# A nanobody on the helices and loops of a bacterial RNA-binding protein

The surface we are looking at belongs to an RNA-binding protein from Pseudomonadota. It combines loop residues with two helical stretches, where glutamates and glutamines lie among hydrophobic side chains. Our binder is a nanobody. Every structure and outcome here is computed, with nothing measured in a lab.

Here is the target: MDVKQQQKLKAQAHSLKPVVLMGEKGLTENVILEIDLALASHQLIKVKVGRLPKEEKQQIASEITQATRSELVQIIGNILVLYRRNPNKEKI

And here is the starting nanobody: QLQLVESGGGLVQAGGSMRLSCAASGSVNYFNFGWHRQAPGKQRELVAAIKSDGTYYDDSVKGRFTISRDNTKNTVYLQMNSLKVEDTAVYYCARLGVLGLRPSYWGQGTQVTVSS

Backbone model:
């Protein structure tokens, strides 16, 4: 993802509400499935994670992006902003 | 960065018990962890895994080994009971990915030797 696309996605994400919540069980296969379905539907989503050290949030983002073949746009506090193009939907 | 340090290995007689510990430099509650072992001349194999929502055991250890974790100590354990000579191996702690339990970080290993 180039810098211009990333900045556009950050701007588009600003008003979004999280659509997936990572609960007390943490990163599970069910959470991955929810993220995958949400990315297919919306292409750009927010995932709320728990209060964790910065390094742990980065590792969770890495696990998610690898498992869902998505890209991390940014981390804001306890929110991950994820993007995955769906070719069957309009470009955002 | 994440470090994994195993301890608790050594020499034990067949039929005996031993507990391995894996001290992690980060939280163990939100990630998957596994114990693998490598016997001489064999490939490293997953023996037990603790996932955020469950556990896995290889059939060769099911009912004898128990994986657990203590999030307050950032430590993963492997309790090994009814040990057999075939359990002799270097045991490695690993952090595993959410899909396919793919290892991404390894400890240095701890030797377990079961004598008859």
């Amino acid at each position: 993802m180039d810098v211009k696309q990333q900045q556009k996605l950050k701007a588009q994400a600003h008003s979004l509400k999280p659509v997936v919540l990572m609960g007390e069980k943490g990163l599970t296969e069910n959470v991955i499935l929810e993220i995958d379905l949400a990315l297919a539907s919306h292409q750009l989503i927010k995932v709320k994670v728990g209060r964790l050290p910065k390094e742990e949030k980065q590792q969770i983002a890495s696990e998610i992006t690898q498992a869902t073949r998505s890209e991390l746009v940014q981390i804001i506090g306890n929110i991950l902003v994820l993007y995955r193009r769906n070719p069957n939907k309009e470009k955002i | 960065q994440l470090q994994l340090v195993e301890s608790g290995g050594g020499l034990v007689q067949a039929g005996g018990s031993m507990r391995l510990s894996c001290a992690a430099s980060g939280s163990v509650n939100y990630f998957n962890f596994g114990w693998h072992r490598q016997a001489p001349g064999k490939q490293r194999e997953l023996v037990a895994a603790i996932k955020s929502d469950g556990t896995y055991y290889d059939d060769s250890v099911k009912g004898r080994f128990t994986i657990s974790r203590d999030n307050t100590k950032n430590t993963v354990y492997l309790q090994m009971n009814s040990l057999k000579v075939e359990d002799t191996a270097v045991y490695y702690c690993a952090r595993l990915g959410v899909l396919g339990l793919r290892p991404s970080y390894w400890g240095q290993g701890t030797q377990v030797t079961v004598s008859s």

We number each chain sequentially, without an antibody scheme, and compare each candidate with the reference, the best design so far.

## CDR1 and CDR3 along the acidic surface

We begin with N29R, in CDR1, which is predicted to boost binding. The binder's Asn29 has no stable partner, and Arg29 only brushes the target's Glu24, while the binder's Val98 loses its packing against target Glu29. Such light contact explains little, though a positive charge may suit this acidic surface. We keep the mutation.

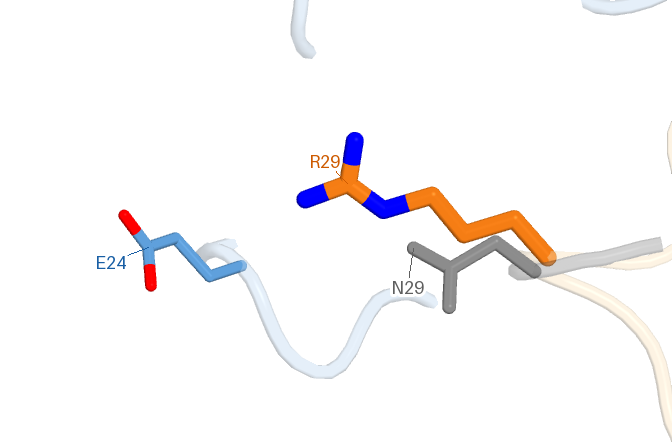
N29R beside target Glu24, with the old side chain in gray, the new one in orange and target residues in blue. The close-ups each come from a single predicted structure, whose polar contacts are dashed; some don't hold up in repeat predictions, and the text doesn't count them.

Next come N32T in CDR1 and G97R in CDR3, together a predicted gain. Binder position 32 makes no lasting contact either way. Gly97 merely grazes the target's Glu63, whereas Arg97 lies against it and hydrogen-bonds to Gln66 on the same helix. Elsewhere, binder Phe31 shifts from target Gln59 to Glu56, and binder Leu99 stops packing against target Ala67. The arginine's contacts are suggestive, but we cannot divide the credit. Both mutations enter the reference.

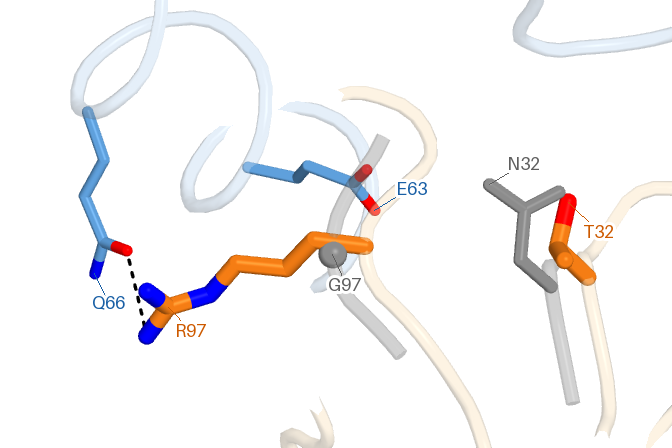
G97R and N32T, with target Glu63 and Gln66.

Y30R, in CDR1, leaves predicted binding about where it is. Tyr30 rests on the target's Glu24, Gly26 and Leu52. Arginine keeps Leu52 and forms a salt bridge with target Glu56, but the binder's Ser27 loses its backbone hydrogen bond to that glutamate. These changes may cancel, and the reference stands.

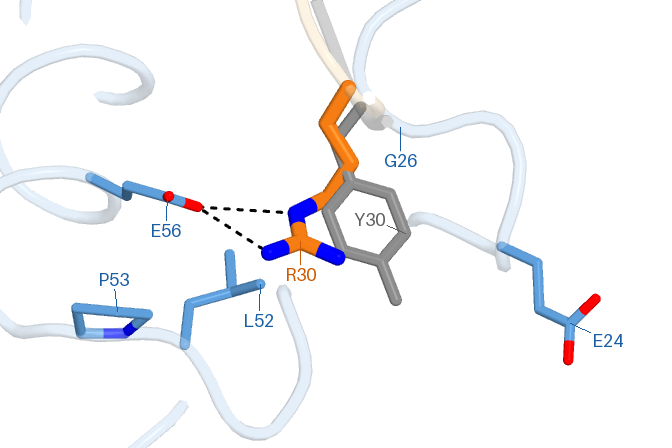
Y30R among target Glu24, Gly26, Leu52 and Glu56.

Pairing G26R in CDR1 with Y105N in CDR3 is expected to reduce affinity. Gly26 only skims target Glu56, and Arg26 reaches target Glu55 to make a salt bridge. Meanwhile, Asn105 gives up the tyrosine's faint contact with target Gln59. The contacts do not explain this result, and we keep neither mutation.

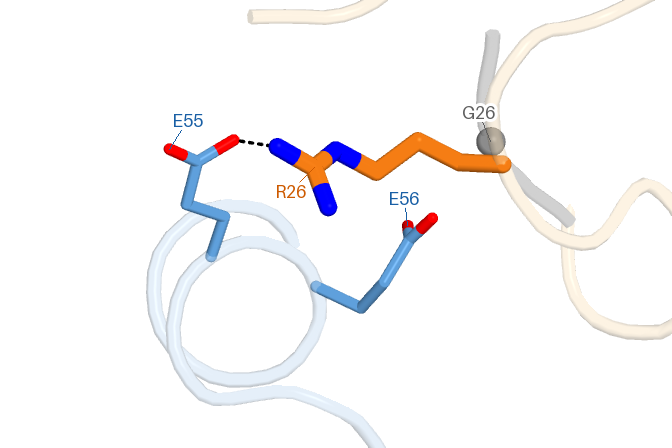
G26R near target Glu55 and Glu56.

## The two helices

Now take R97Y with L99N, both in CDR3: the pair is predicted to weaken binding. Like arginine, Tyr97 meets target Glu63 and hydrogen-bonds to Gln66. Leu99, however, sits against target Glu29 and Ile32, and asparagine hardly reaches them. Lost hydrophobic packing is a plausible cause, even though binder Arg29 gains a salt bridge with target Glu24. We set the pair aside.

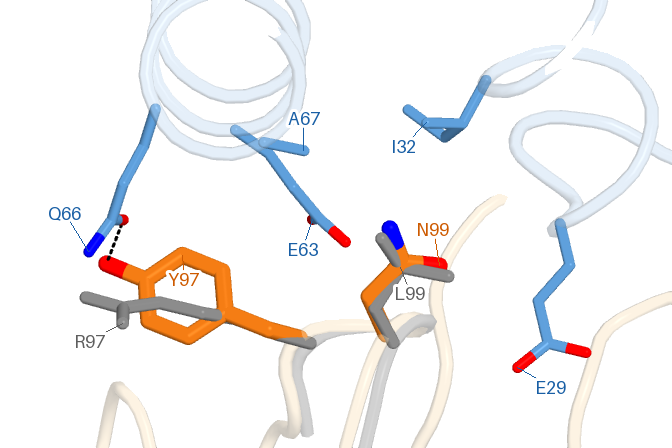
R97Y and L99N, with target Glu29, Ile32, Glu63, Gln66 and Ala67.

With F31H, in CDR1, we get a predicted loss. Phe31 lies against the target's Glu56 and Ile60, and histidine trades that packing for a hydrogen bond to Glu56. A polar ring is probably a poorer cover for isoleucine, so phenylalanine stays.

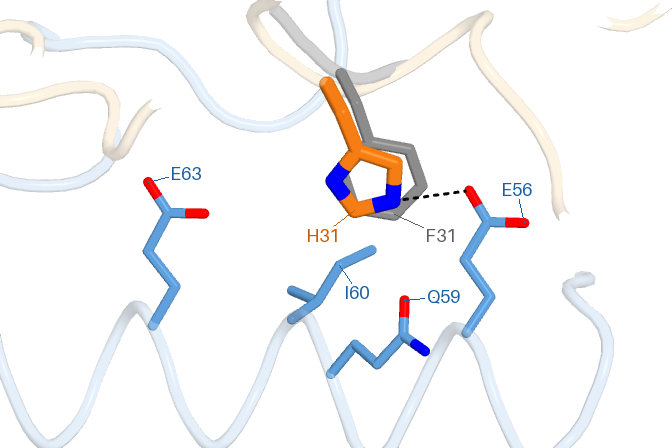
F31H facing target Glu56, Gln59, Ile60 and Glu63.

The CDR3 combination of R97S and S104D is predicted to diminish binding. Ser97 loses the hydrogen bond to target Gln66 and scarcely reaches Glu63. Binder position 104 has no regular partner before or after, although aspartate adds negative charge against an acidic site. Either mutation could be responsible, and neither is kept.

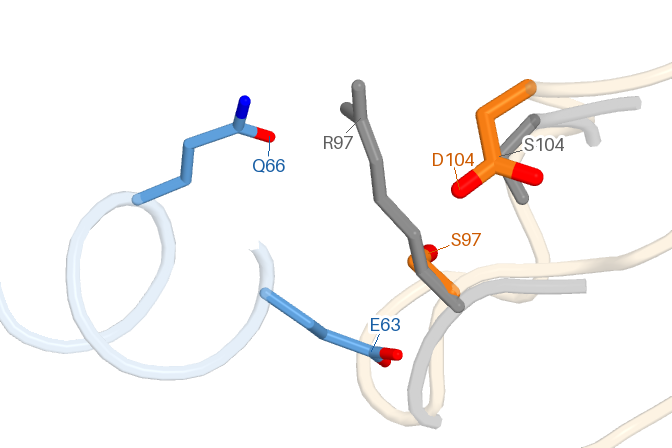
R97S and S104D, with target Glu63 and Gln66.

What about R97Y alone? Predicted binding is essentially unchanged. Tyrosine still leans on target Glu63, here without the bond to Gln66, while binder Lys51 gains a salt bridge to target Glu29 and binder Asp53 settles against target Thr28. Arg97 stays, and we can now infer that L99N is the likely liability in the earlier pair.

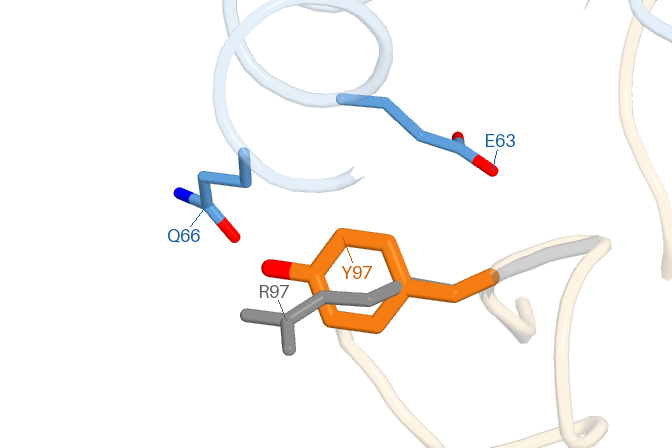
R97Y beside target Glu63 and Gln66.

R95S, also in CDR3, is expected to reduce affinity. Arg95 hydrogen-bonds to the target's Gln59, and the much shorter serine finds no partner. Other contacts rearrange too, with binder Arg97 losing its packing against target Glu63. Arg95 may therefore help seat the whole loop, and we retain it.

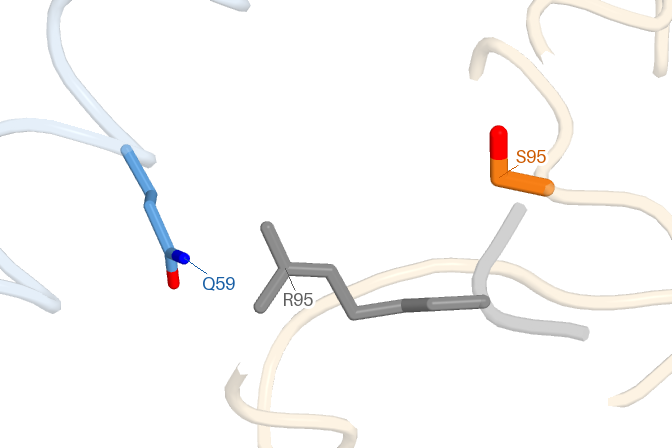
R95S opposite target Gln59.

For L99D, the outcome is a predicted loss. The leucine's packing against target Glu29 and Ile32 gives way to a glancing contact with Ala67, and binder Arg97 again slips from target Glu63. As with asparagine, a polar group seems a poor substitute here, and aspartate may also be repelled by Glu29. Leucine remains.

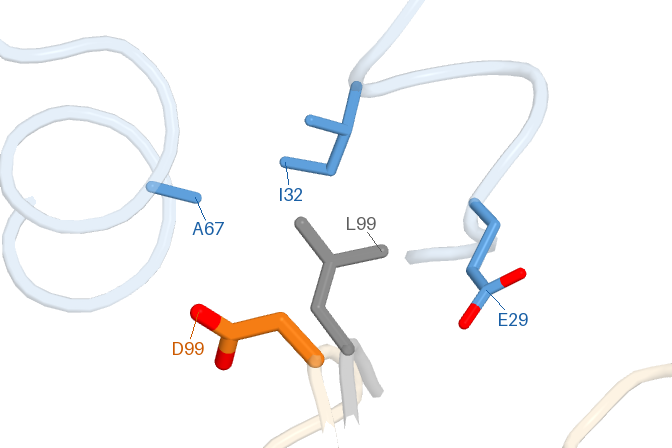
L99D with target Glu29, Ile32 and Ala67.

## Around the target's Gly26 loop and across to Glu63

Back in CDR1, Y30V is predicted to strengthen binding. Where tyrosine spreads over target Glu24, Gly26 and Leu52, valine sits against Gly26, and its backbone hydrogen-bonds to the backbone of target Leu27. The smaller side chain probably lets the two main chains approach. Although binder Gln1 loses a backbone hydrogen bond to target Glu55, this candidate becomes the reference.

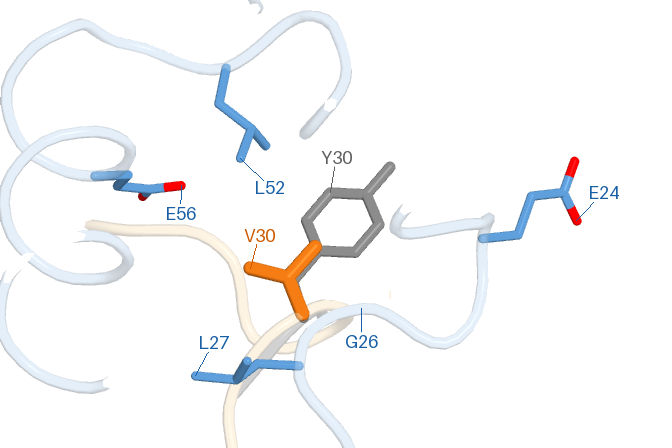
Y30V among target Glu24, Gly26, Leu27 and Leu52.

On this background, R97Y makes no appreciable difference to predicted affinity. Both side chains lie against target Glu63 and hydrogen-bond to Gln66, which suggests that reach and a polar tip matter more here than positive charge. We continue with arginine.

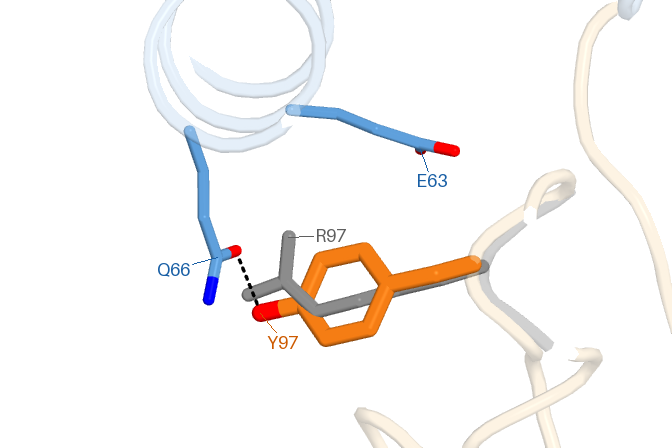
R97Y in the Val30 design, with target Glu63 and Gln66.

V30S is predicted to diminish binding. Serine makes only passing contact with target Leu27 and Leu52, and both the Gly26 packing and the main-chain hydrogen bond disappear. Smallness alone is apparently insufficient: valine's branched, nonpolar side chain may hold the backbone in position. The reference is unchanged.

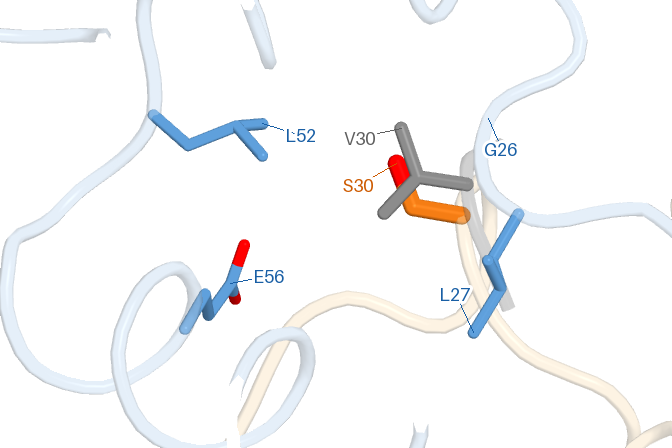
V30S near target Gly26, Leu27 and Leu52.

Then we have V30W, which gives a predicted loss. Tryptophan covers target Glu24, Gly26 and Leu52, just as tyrosine does, and likewise lacks the backbone bond to Leu27. Of the residues tried here, only valine makes that bond, probably because it is both compact and hydrophobic. It keeps its place.

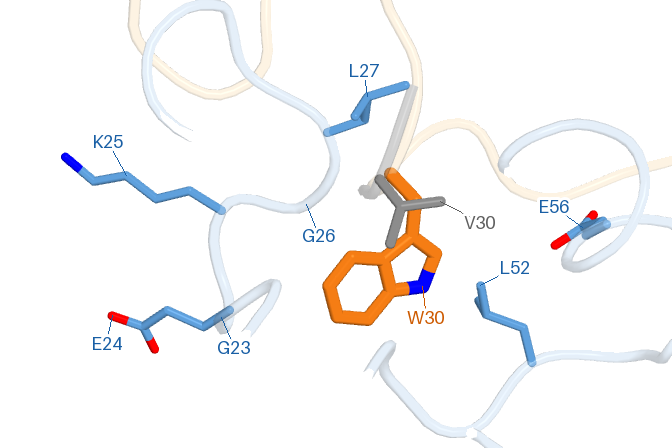
V30W against target Gly23 through Leu27, with Leu52 and Glu56.

## CDR2 beside the target's Lys25

Moving to CDR2, S52G is expected to enhance affinity. Ser52 rests against target Lys25 and hydrogen-bonds to its backbone, whereas glycine just brushes Lys25 and Thr28. Elsewhere, binder Val30 gains packing against target Leu52, and binder Val98 against target Ile32. Removing a side chain may let these hydrophobic groups settle closer, repaying the lost hydrogen bond. We carry Gly52 forward.

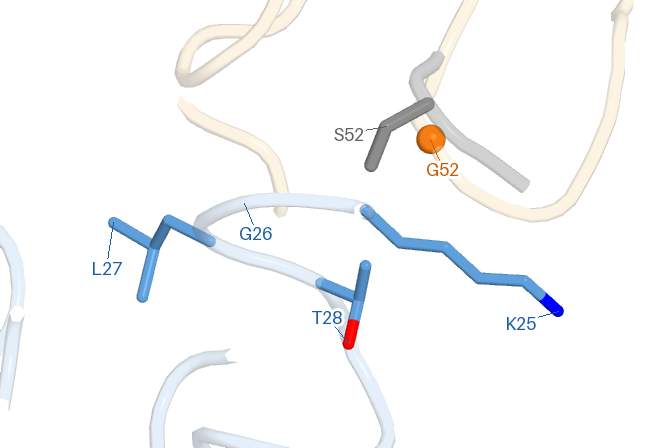
S52G alongside target Lys25, Gly26, Leu27 and Thr28.

At the same position, G52Y produces a large predicted loss. Tyrosine makes fuller contact than glycine, pressing on target Glu24 and Lys25, but binder Val30 loses its packing against target Met22. Bulk here may prop the interface apart, which also fits glycine's advantage over serine. We stay with glycine.

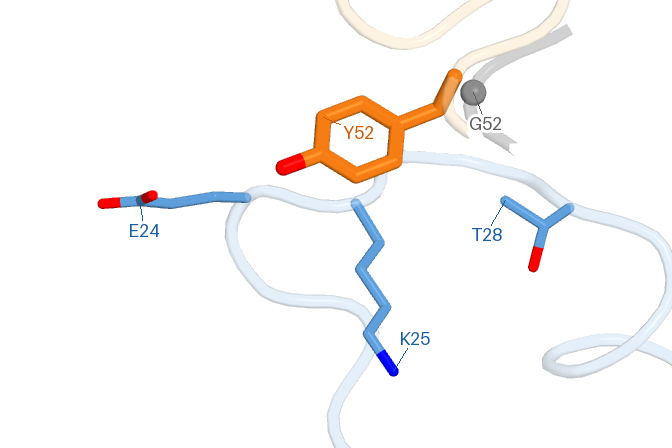
G52Y with target Glu24, Lys25 and Thr28.

## The target helix from Glu55 to Gln59

G26K in CDR1, together with R95T in CDR3, is predicted to weaken binding sharply. In the reference, Gly26 grazes target Glu56 and Arg95 hydrogen-bonds to target Gln59. The candidate cannot be placed reliably on the target, so we have no new contacts to interpret. The result agrees with R95S, but we cannot assign it to either mutation, and both are dropped.

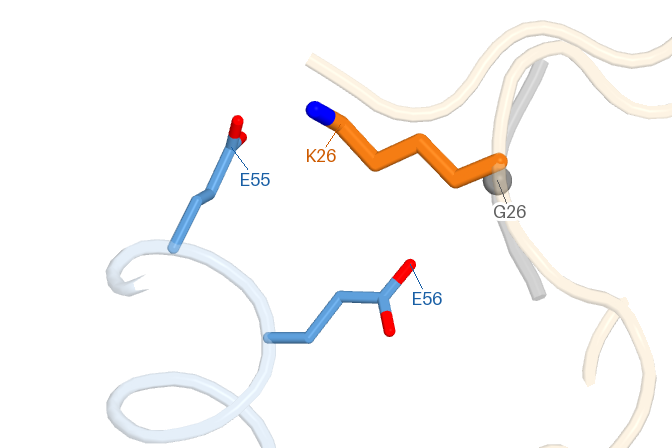
G26K near target Glu55 and Glu56, with the variant laid onto the reference's pose.

S27H, in CDR1, is predicted to leave binding much the same. Histidine preserves serine's backbone hydrogen bond to target Glu56, adds another hydrogen bond to it, and nestles against target Leu52, Pro53 and Glu56. The contacts do not tell us why these additions bring no benefit. Ser27 stays.

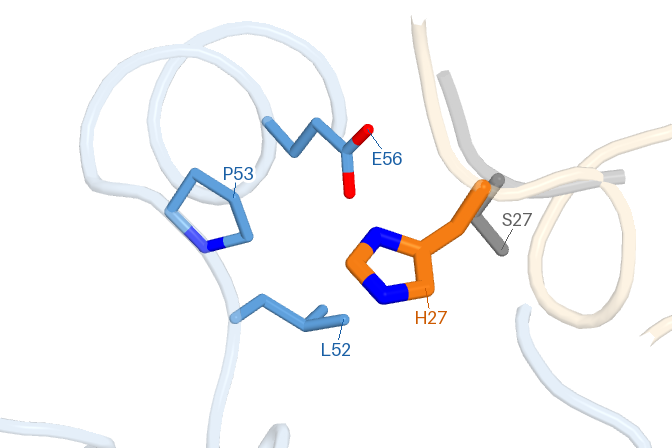
S27H beside target Leu52, Pro53 and Glu56.

## The interface as a whole

Our best design carries N29R, Y30V, N32T, S52G and G97R. It shows a large predicted gain over the starting nanobody, and its interface is modelled with confidence.

Here is its sequence: QLQLVESGGGLVQAGGSMRLSCAASGSVRVFTFGWHRQAPGKQRELVAAIKGDGTYYDDSVKGRFTISRDNTKNTVYLQMNSLKVEDTAVYYCARLRVLGLRPSYWGQGTQVTVSS

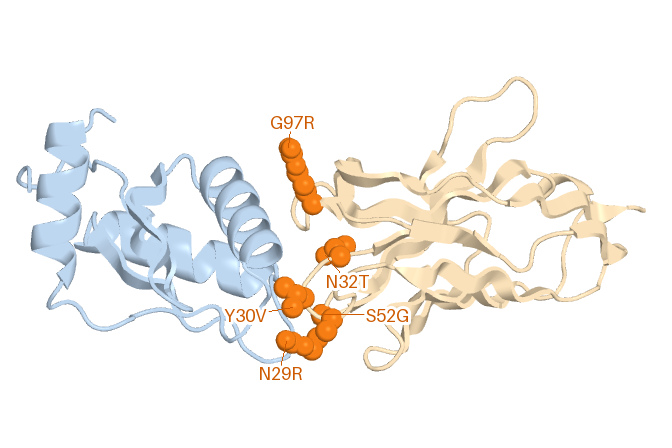
The whole final complex, with the target in pale blue, the binder in pale orange and the side chains that differ from the start as orange spheres.

So what does this target want? The predictions favor hydrophobic side chains over its nonpolar patches. In the final model, binder Val30 meets target Met22, Leu52 and Ile60 while bonding to the backbone of Leu27. Binder Phe31 also covers Ile60, and binder Val98 and Leu99 share target Ile32.

Around those patches, they favor long side chains with polar tips. Binder Arg95 reaches target Gln59, binder Arg29 bonds to the backbone of target Glu24, and either arginine or tyrosine at binder position 97 can span target Glu63 and Gln66. At binder position 52, facing the target's loop, they favor glycine.

On the binder, they argue against bulk at 52, large residues or serine in place of Val30, polar replacements for Phe31 and Leu99, and shortening Arg95. Even on this acidic surface, an extra salt bridge does not guarantee a predicted gain, and the favored designs preserve close hydrophobic packing.